Modelling a nanobody against serine acetyltransferase

The target is serine acetyltransferase from Rhodobacterales, possibly just one domain of it.

Target sequence: MSVRPKLLRAPLTVLYRIGTKLTEWFCGIMLPYTVIVGRRVRLEHFGGMILIASAIGDEVTIRQNTTFGIVRVGGEIEWPVIGDGADIGAGAVIIGDVKVGKGARIGANAVVLKDVPANASAVGVPARNIVKA

Starting nanobody, numbered sequentially along the chain: QVQLQESGGGLVQPGGSLRLSCAASGRTENIYLYSWFRQAPGKEREFVAVAVVPQGRIFYADSVQGRFTVSRDDAKNTVYLQMNSLKPEDTAVYYCAIDLFDSGGRPYAYWGQGTQVTVSS

Structure prediction before any mutation:
């Protein structure tokens, strides 16, 4: 969600916060306004989602009970970046400075703590990458 | 603004048990993750367990599955790591971490200072 010029920013921020709270209440989705979200992101079987990331790319699919988390190292917050076309399986947990590559597939209930290459799959706890040639 | 205090570490023989505690103080509303990590000398930090508060789901690394158990006391803002059947390879400094967000939705993460666990015959 982009921020409008300063003249209109305060009312939009208030409306966004109200809408975010209603969405959390009705849909079970936590998506802070600071997250840069791409176009045509699909939230399939939504519910129980905590989407705290720096960016979510275009055409990303996210399923229920997914959690993105952050890590603070020193004074710097490090949070996930989800590449275009990534497919996030139900119940997945992605924590920290993790780059999920374009078209990557995150297995259901995987706990992802390291980068996932483009078009690779990540499965398990902690997740390991499966790269196809 | 949030402080974490780990405790419960120590020296134990193989096969023994320890219970670690991580008490959070300060502005602890809206904690959504409790995590345990460990770091042995000369090794990178290793994931141990994570508890996802809203769904009540707990994930364990394969290396500790079945031996370690996470529990929470929300009234005390404390997470515990019960470590059973300890092995020499479990020797490490154990860190707890939390993720939370404030009333404005801004995310924060905090780490404890660590507690030493040594498993030695």

Every structure here is a prediction, and the binding outcomes are computed from those modelled interfaces, not measured.

The first design combines R57K in CDR2 with D99N in CDR3. R57 lies against target G91 and hydrogen bonds to its backbone and to target N109, while D99 contacts and hydrogen bonds to the target's I70 backbone. The variant's predicted binding outperforms the starting nanobody, so it becomes the baseline. K57 keeps only the N109 bond, and N99 keeps the I70 bond. A neutral amide may be easier to bury beside isoleucine than a carboxylate, but this design cannot separate the two changes.

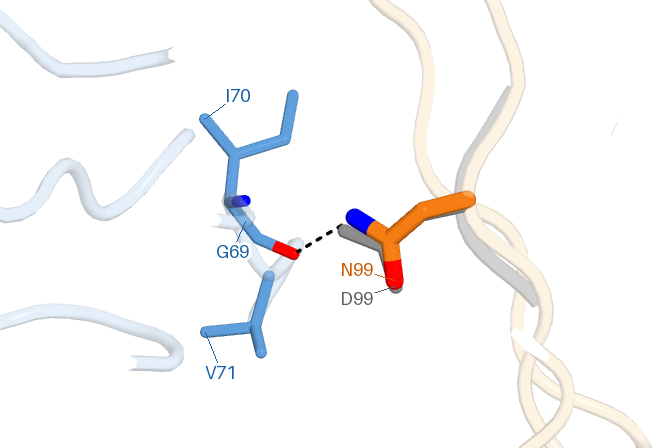
D99N beside target G69, I70 and V71, with the old side chain gray, the new one orange and target residues blue. In every panel, a dashed line is a polar contact in that particular model; the description keeps to bonds found in a majority of the models.

G104R replaces a CDR3 glycine that only grazes target Y33. It yields a tighter binder in the model and is carried forward. The arginine also just grazes Y33, so the contacts don't explain the gain.

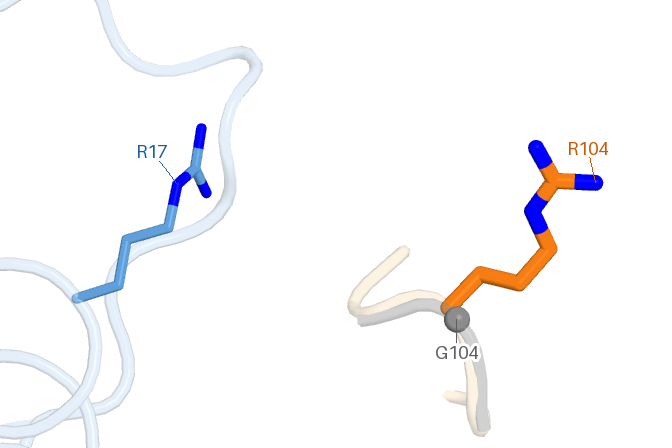
G104R with target R17.

L33F changes a CDR1 leucine resting on the target's strand residues T67 and I95. What it does to predicted binding is reduce it sharply, and the leucine stays. The ring adds target V93, while binder Q55 and F101 pick up contacts too. A rigid aromatic probably fits this spot poorly and shifts its neighbours, however much surface it touches.

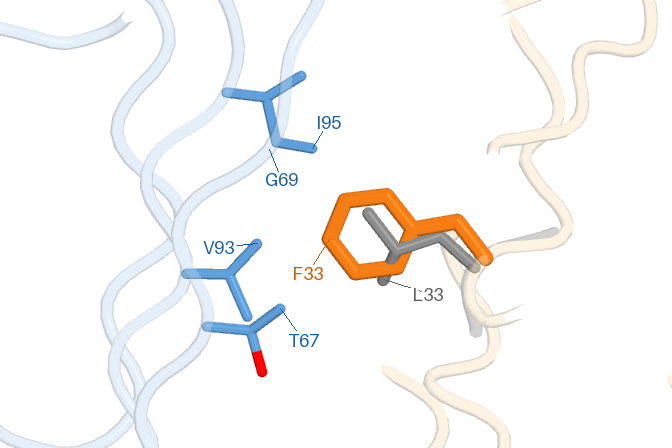
L33F with target T67, G69, V93 and I95.

F101N and G105P come together in CDR3, where F101 leans on target M30 and G105 brushes target M30 and P32. With this pair, computed affinity falls steeply, and both are dropped. N101 still reaches M30, but P105 has no lasting contact. Binder Y32 gains a bond to the target's F68 backbone, while binder P107 loses target I52 and I70. A polar group at a greasy patch could be responsible, as could proline reshaping the loop.

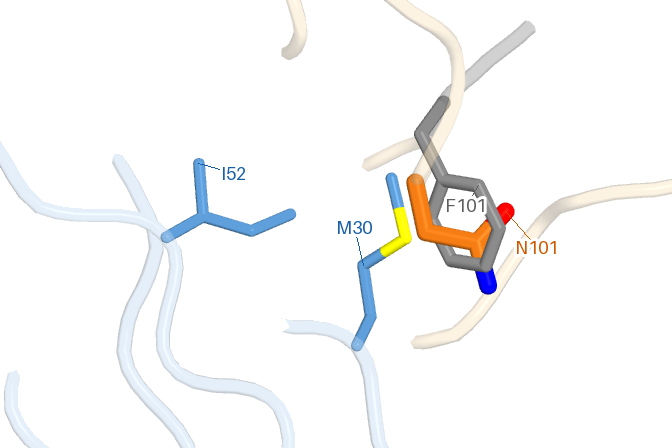
F101N with target M30 and I52.

Y32F removes the hydroxyl from a CDR1 tyrosine lying across target I50, I52 and T67. The variant is predicted to underperform the baseline and is set aside. Phenylalanine touches the same residues, and binder F101 gains target I50 and I52. The hydroxyl seems to matter, although the baseline contacts don't show why.

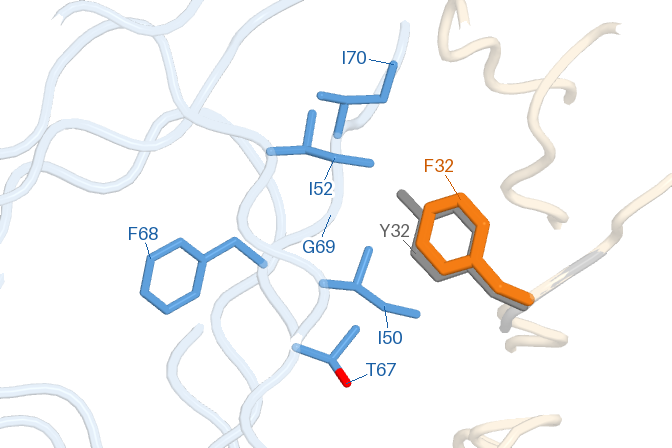
Y32F with target I50, I52, T67, F68, G69 and I70.

Q55Y changes a CDR2 glutamine that hydrogen bonds to the target's G48 backbone and sits against target N65. The model gives a much looser binder, so glutamine remains. Tyrosine keeps both interactions and presses more closely on G48. The contacts offer no clear cause, but these polar loop positions may suit a slim, flexible amide better than a ring.

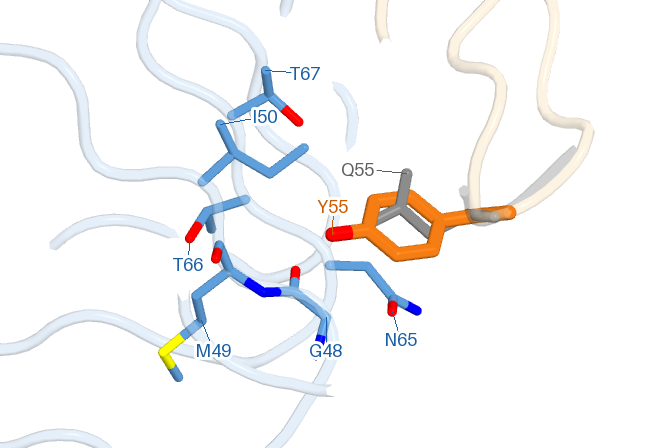
Q55Y with target G48, N65 and their neighbours.

Y108D replaces a CDR3 tyrosine in marginal contact with target I70. Its computed effect is to improve binding, and it joins the baseline. The aspartate forms a salt bridge with target R72, and binder A109 gains a backbone hydrogen bond to the same residue. Binder F101 picks up target I52 as binder P107 lets go of target I70. The likely benefit is that an underused ring becomes a charge partner for the arginine.

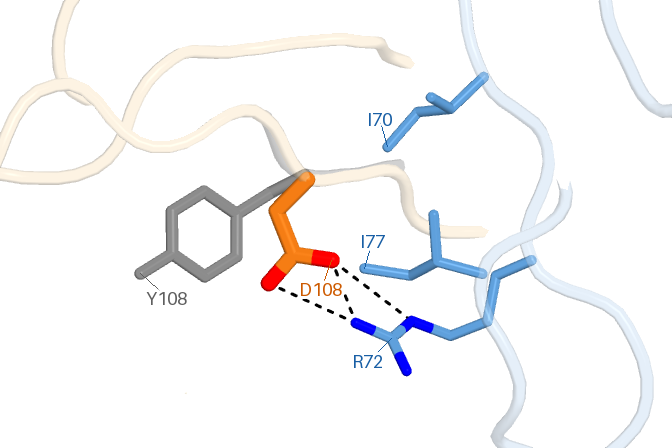
Y108D with target I70, R72 and I77.

V52Y changes a CDR2 valine that lightly touches target T67 and V93. Predicted affinity falls a long way, and the change is discarded. The model finds no reliable binding arrangement, so there are no new contacts to interpret. My guess is that the space over these strands cannot hold a tyrosine.

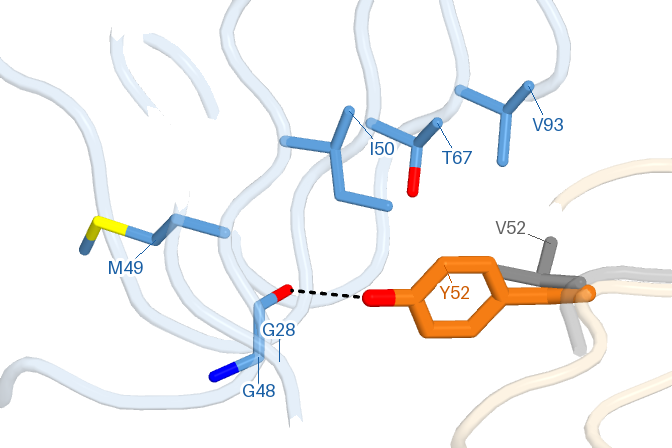
V52Y with target I50, T67, V93 and nearby residues.

P54L and P107Y replace two prolines. P54 in CDR2 rests on target I50, and P107 in CDR3 on target I52 and W79. The variant's modelled binding underperforms the baseline, so both prolines stay. L54 keeps I50. Y107 keeps I52 but trades W79 for target M30 and P32, and binder F101 loses target I52. The larger ring may displace F101, though either proline could also be holding its loop in shape.

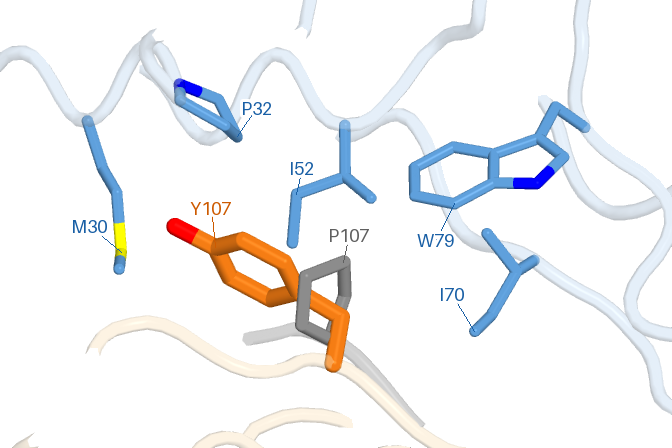
P107Y with target M30, P32, I52, I70 and W79.

S103T alters a CDR3 serine with no persistent target contact. It yields a predicted binder equivalent to the baseline and is not kept. Threonine doesn't engage the target either, so its extra methyl presumably has nothing to do.

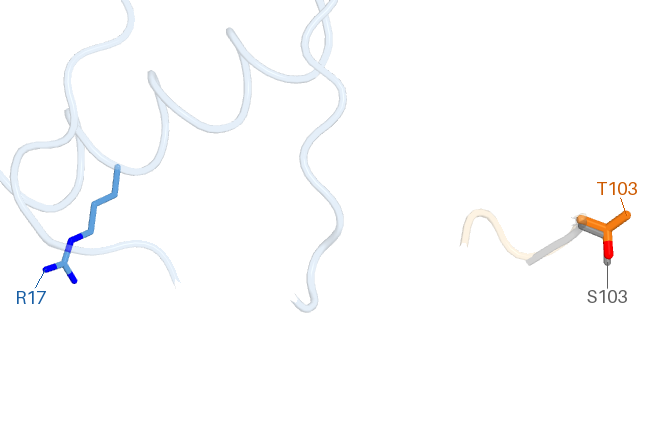
S103T with target R17.

R104E reverses the charge of the CDR3 arginine, which in this baseline has no stable target contact. It does essentially nothing to computed binding, and arginine stays. Glutamate finds no partner either. That argues against positive charge as the source of the G104R gain; replacing a flexible glycine may be what counted.

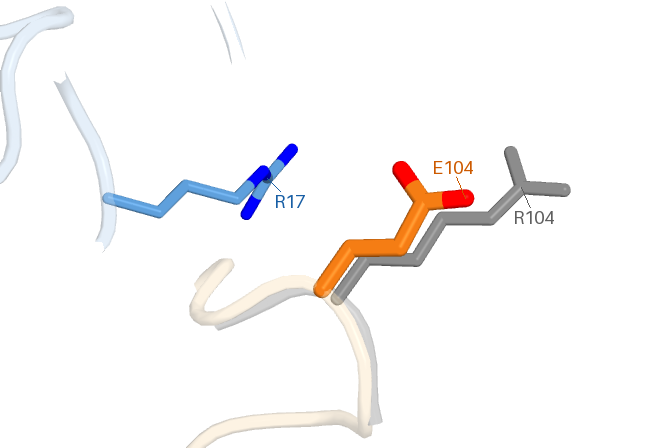
R104E with target R17.

S103I puts a hydrophobic side chain in place of that same unengaged serine. Predicted affinity holds steady, leaving the baseline unchanged. Isoleucine makes no lasting contact, while binder V52 settles on target T67 and binder K57 loses its bond to target N109. Position 103 appears to lie outside the working interface.

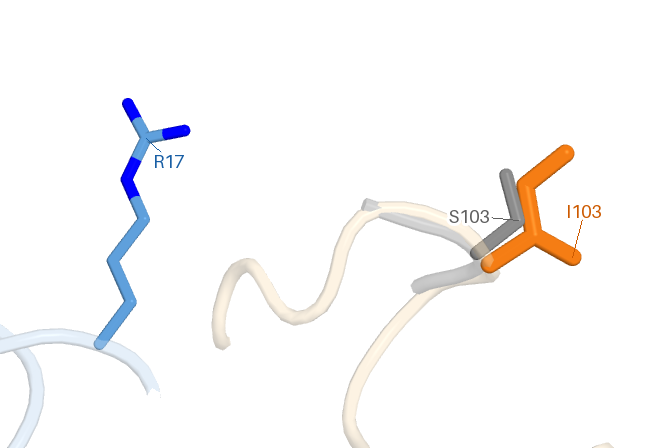
S103I with target R17.

V50I lengthens a CDR2 valine that just reaches target I95. The variant's predicted binding parallels the baseline, so it is not adopted. The isoleucine sits properly against I95, but binder L33 loses that contact and binder Y32 loses target T67. The added carbon seems only to redistribute the packing.

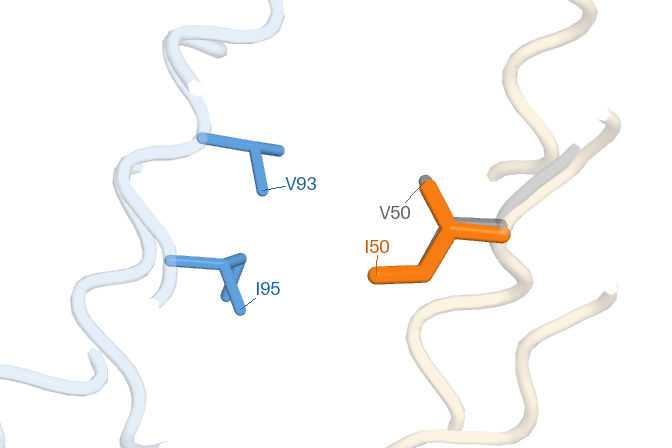
V50I with target V93 and I95.

F59W and F101M are made together. F59 in CDR2 covers target V93, N109, V111 and V125, and F101 in CDR3 touches target M30 and I52. The pair yields a binder modelled as equal to the baseline, and neither is kept. W59 holds V93 and V111 and hydrogen bonds to the G91 backbone, but gives up N109 and V125. M101 retains only M30. Other contacts come and go, so either both hydrophobic swaps are tolerated or their effects cancel.

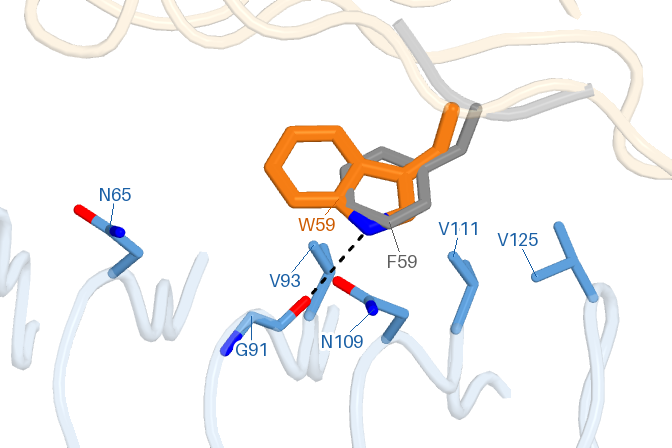
F59W with target N65, G91, V93, N109, V111 and V125.

K57R restores the original CDR2 arginine in place of the lysine bonded to target N109. Predicted binding is essentially unaffected, and lysine stays. Arginine keeps that bond and adds others to the backbones of target N65 and G91, to no net benefit. This suggests that D99N supplied the first design's gain, though the baseline has changed since then.

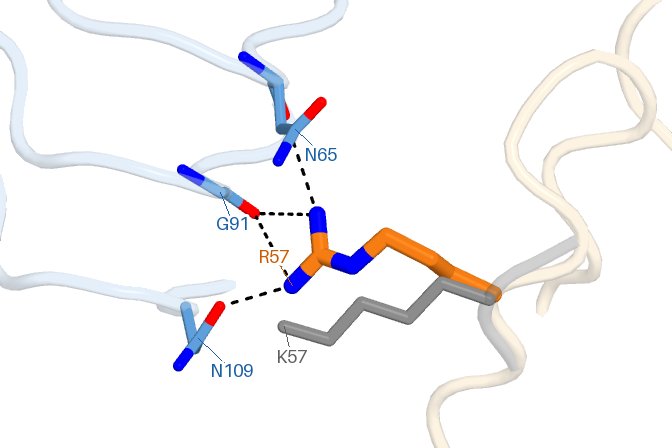
K57R with target N65, G91 and N109.

V52I slightly enlarges the CDR2 valine that skims target T67 and V93. Computed affinity holds level, so valine remains. Isoleucine sits more firmly on T67, while binder Y32 loses that contact and binder L33 and F47 lose target I95 and P126 respectively. Taken with V52Y, this suggests room for an extra carbon but not for a ring.

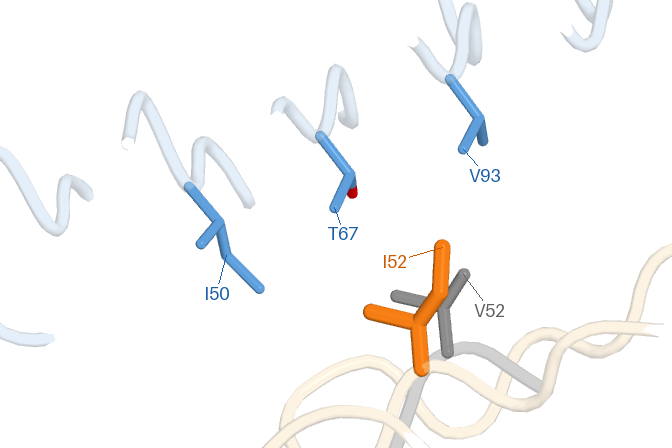
V52I with target I50, T67 and V93.

P54I changes the CDR2 proline resting on target I50. The variant is predicted to match the baseline and is not taken forward. Isoleucine only grazes I50, so neither proline nor that close contact looks essential. This makes P107Y the likelier cause of the earlier paired loss, although leucine at 54 was never tried alone.

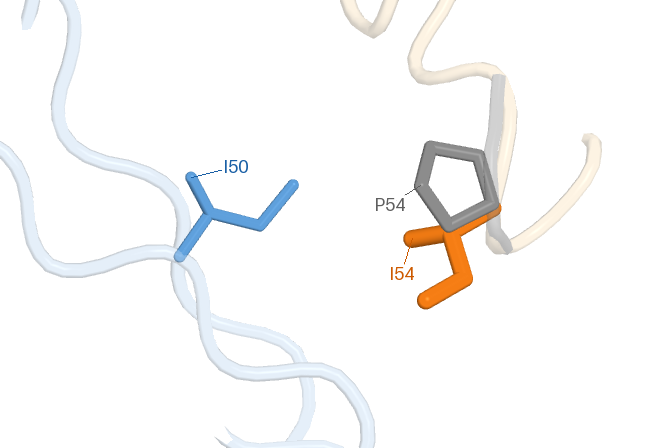
P54I with target I50.

The best design overall carries R57K, D99N, G104R and Y108D. It is predicted to bind far better than the starting nanobody, with a confidently modelled interface.

Final sequence: QVQLQESGGGLVQPGGSLRLSCAASGRTENIYLYSWFRQAPGKEREFVAVAVVPQGKIFYADSVQGRFTVSRDDAKNTVYLQMNSLKPEDTAVYYCAINLFDSRGRPDAYWGQGTQVTVSS

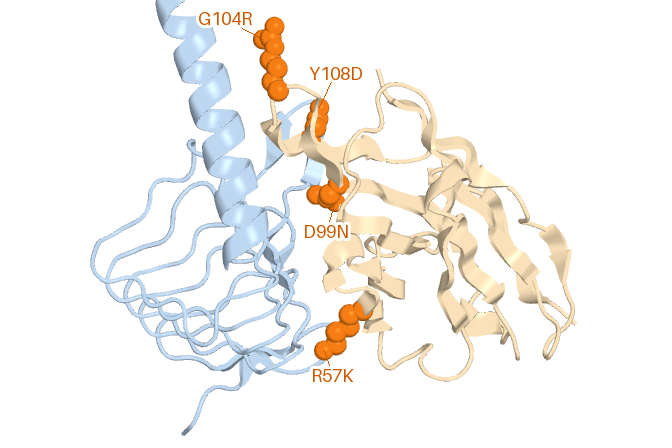
The final complex, with the target pale blue, the binder pale orange and the side chains that differ from the start as orange spheres.

For this target, the predictions favor broad hydrophobic coverage with a few well-placed polar groups. Binder Y32 and L33 cover target I50, T67 and I95, and tyrosine and leucine are each preferred there to phenylalanine. Binder F59 and framework F47 lay aromatic rings over the patch around target V111 and V125, whose backbone pairs with that of binder D62. Binder F101 and P107 meet target M30, I52 and W79, where a hydrophobic residue at 101 and a compact one at 107 look safest. Framework W111 contacts target V71 and bonds to the R72 backbone. Positions 47, 62 and 111 were never varied, so their importance is inferred from contacts alone.

Among the binder's polar positions, the models favor an acid at 108 facing target R72, glutamine at 55 by the target's G48 backbone, and probably a neutral amide at 99 by target I70. Lysine and arginine do equally well at 57. Position 104 does better with arginine than glycine but seems indifferent to charge, and 103 accepts both substitutions tried.

The main thing the predictions advise against is a bulky ring at binder positions 33, 52 or 55, and probably at 107, along with the F101N and G105P pairing. Small aliphatic changes at 50, 52 and 54 are tolerated but bring no expected gain, and extra contacts alone are a poor guide to predicted binding.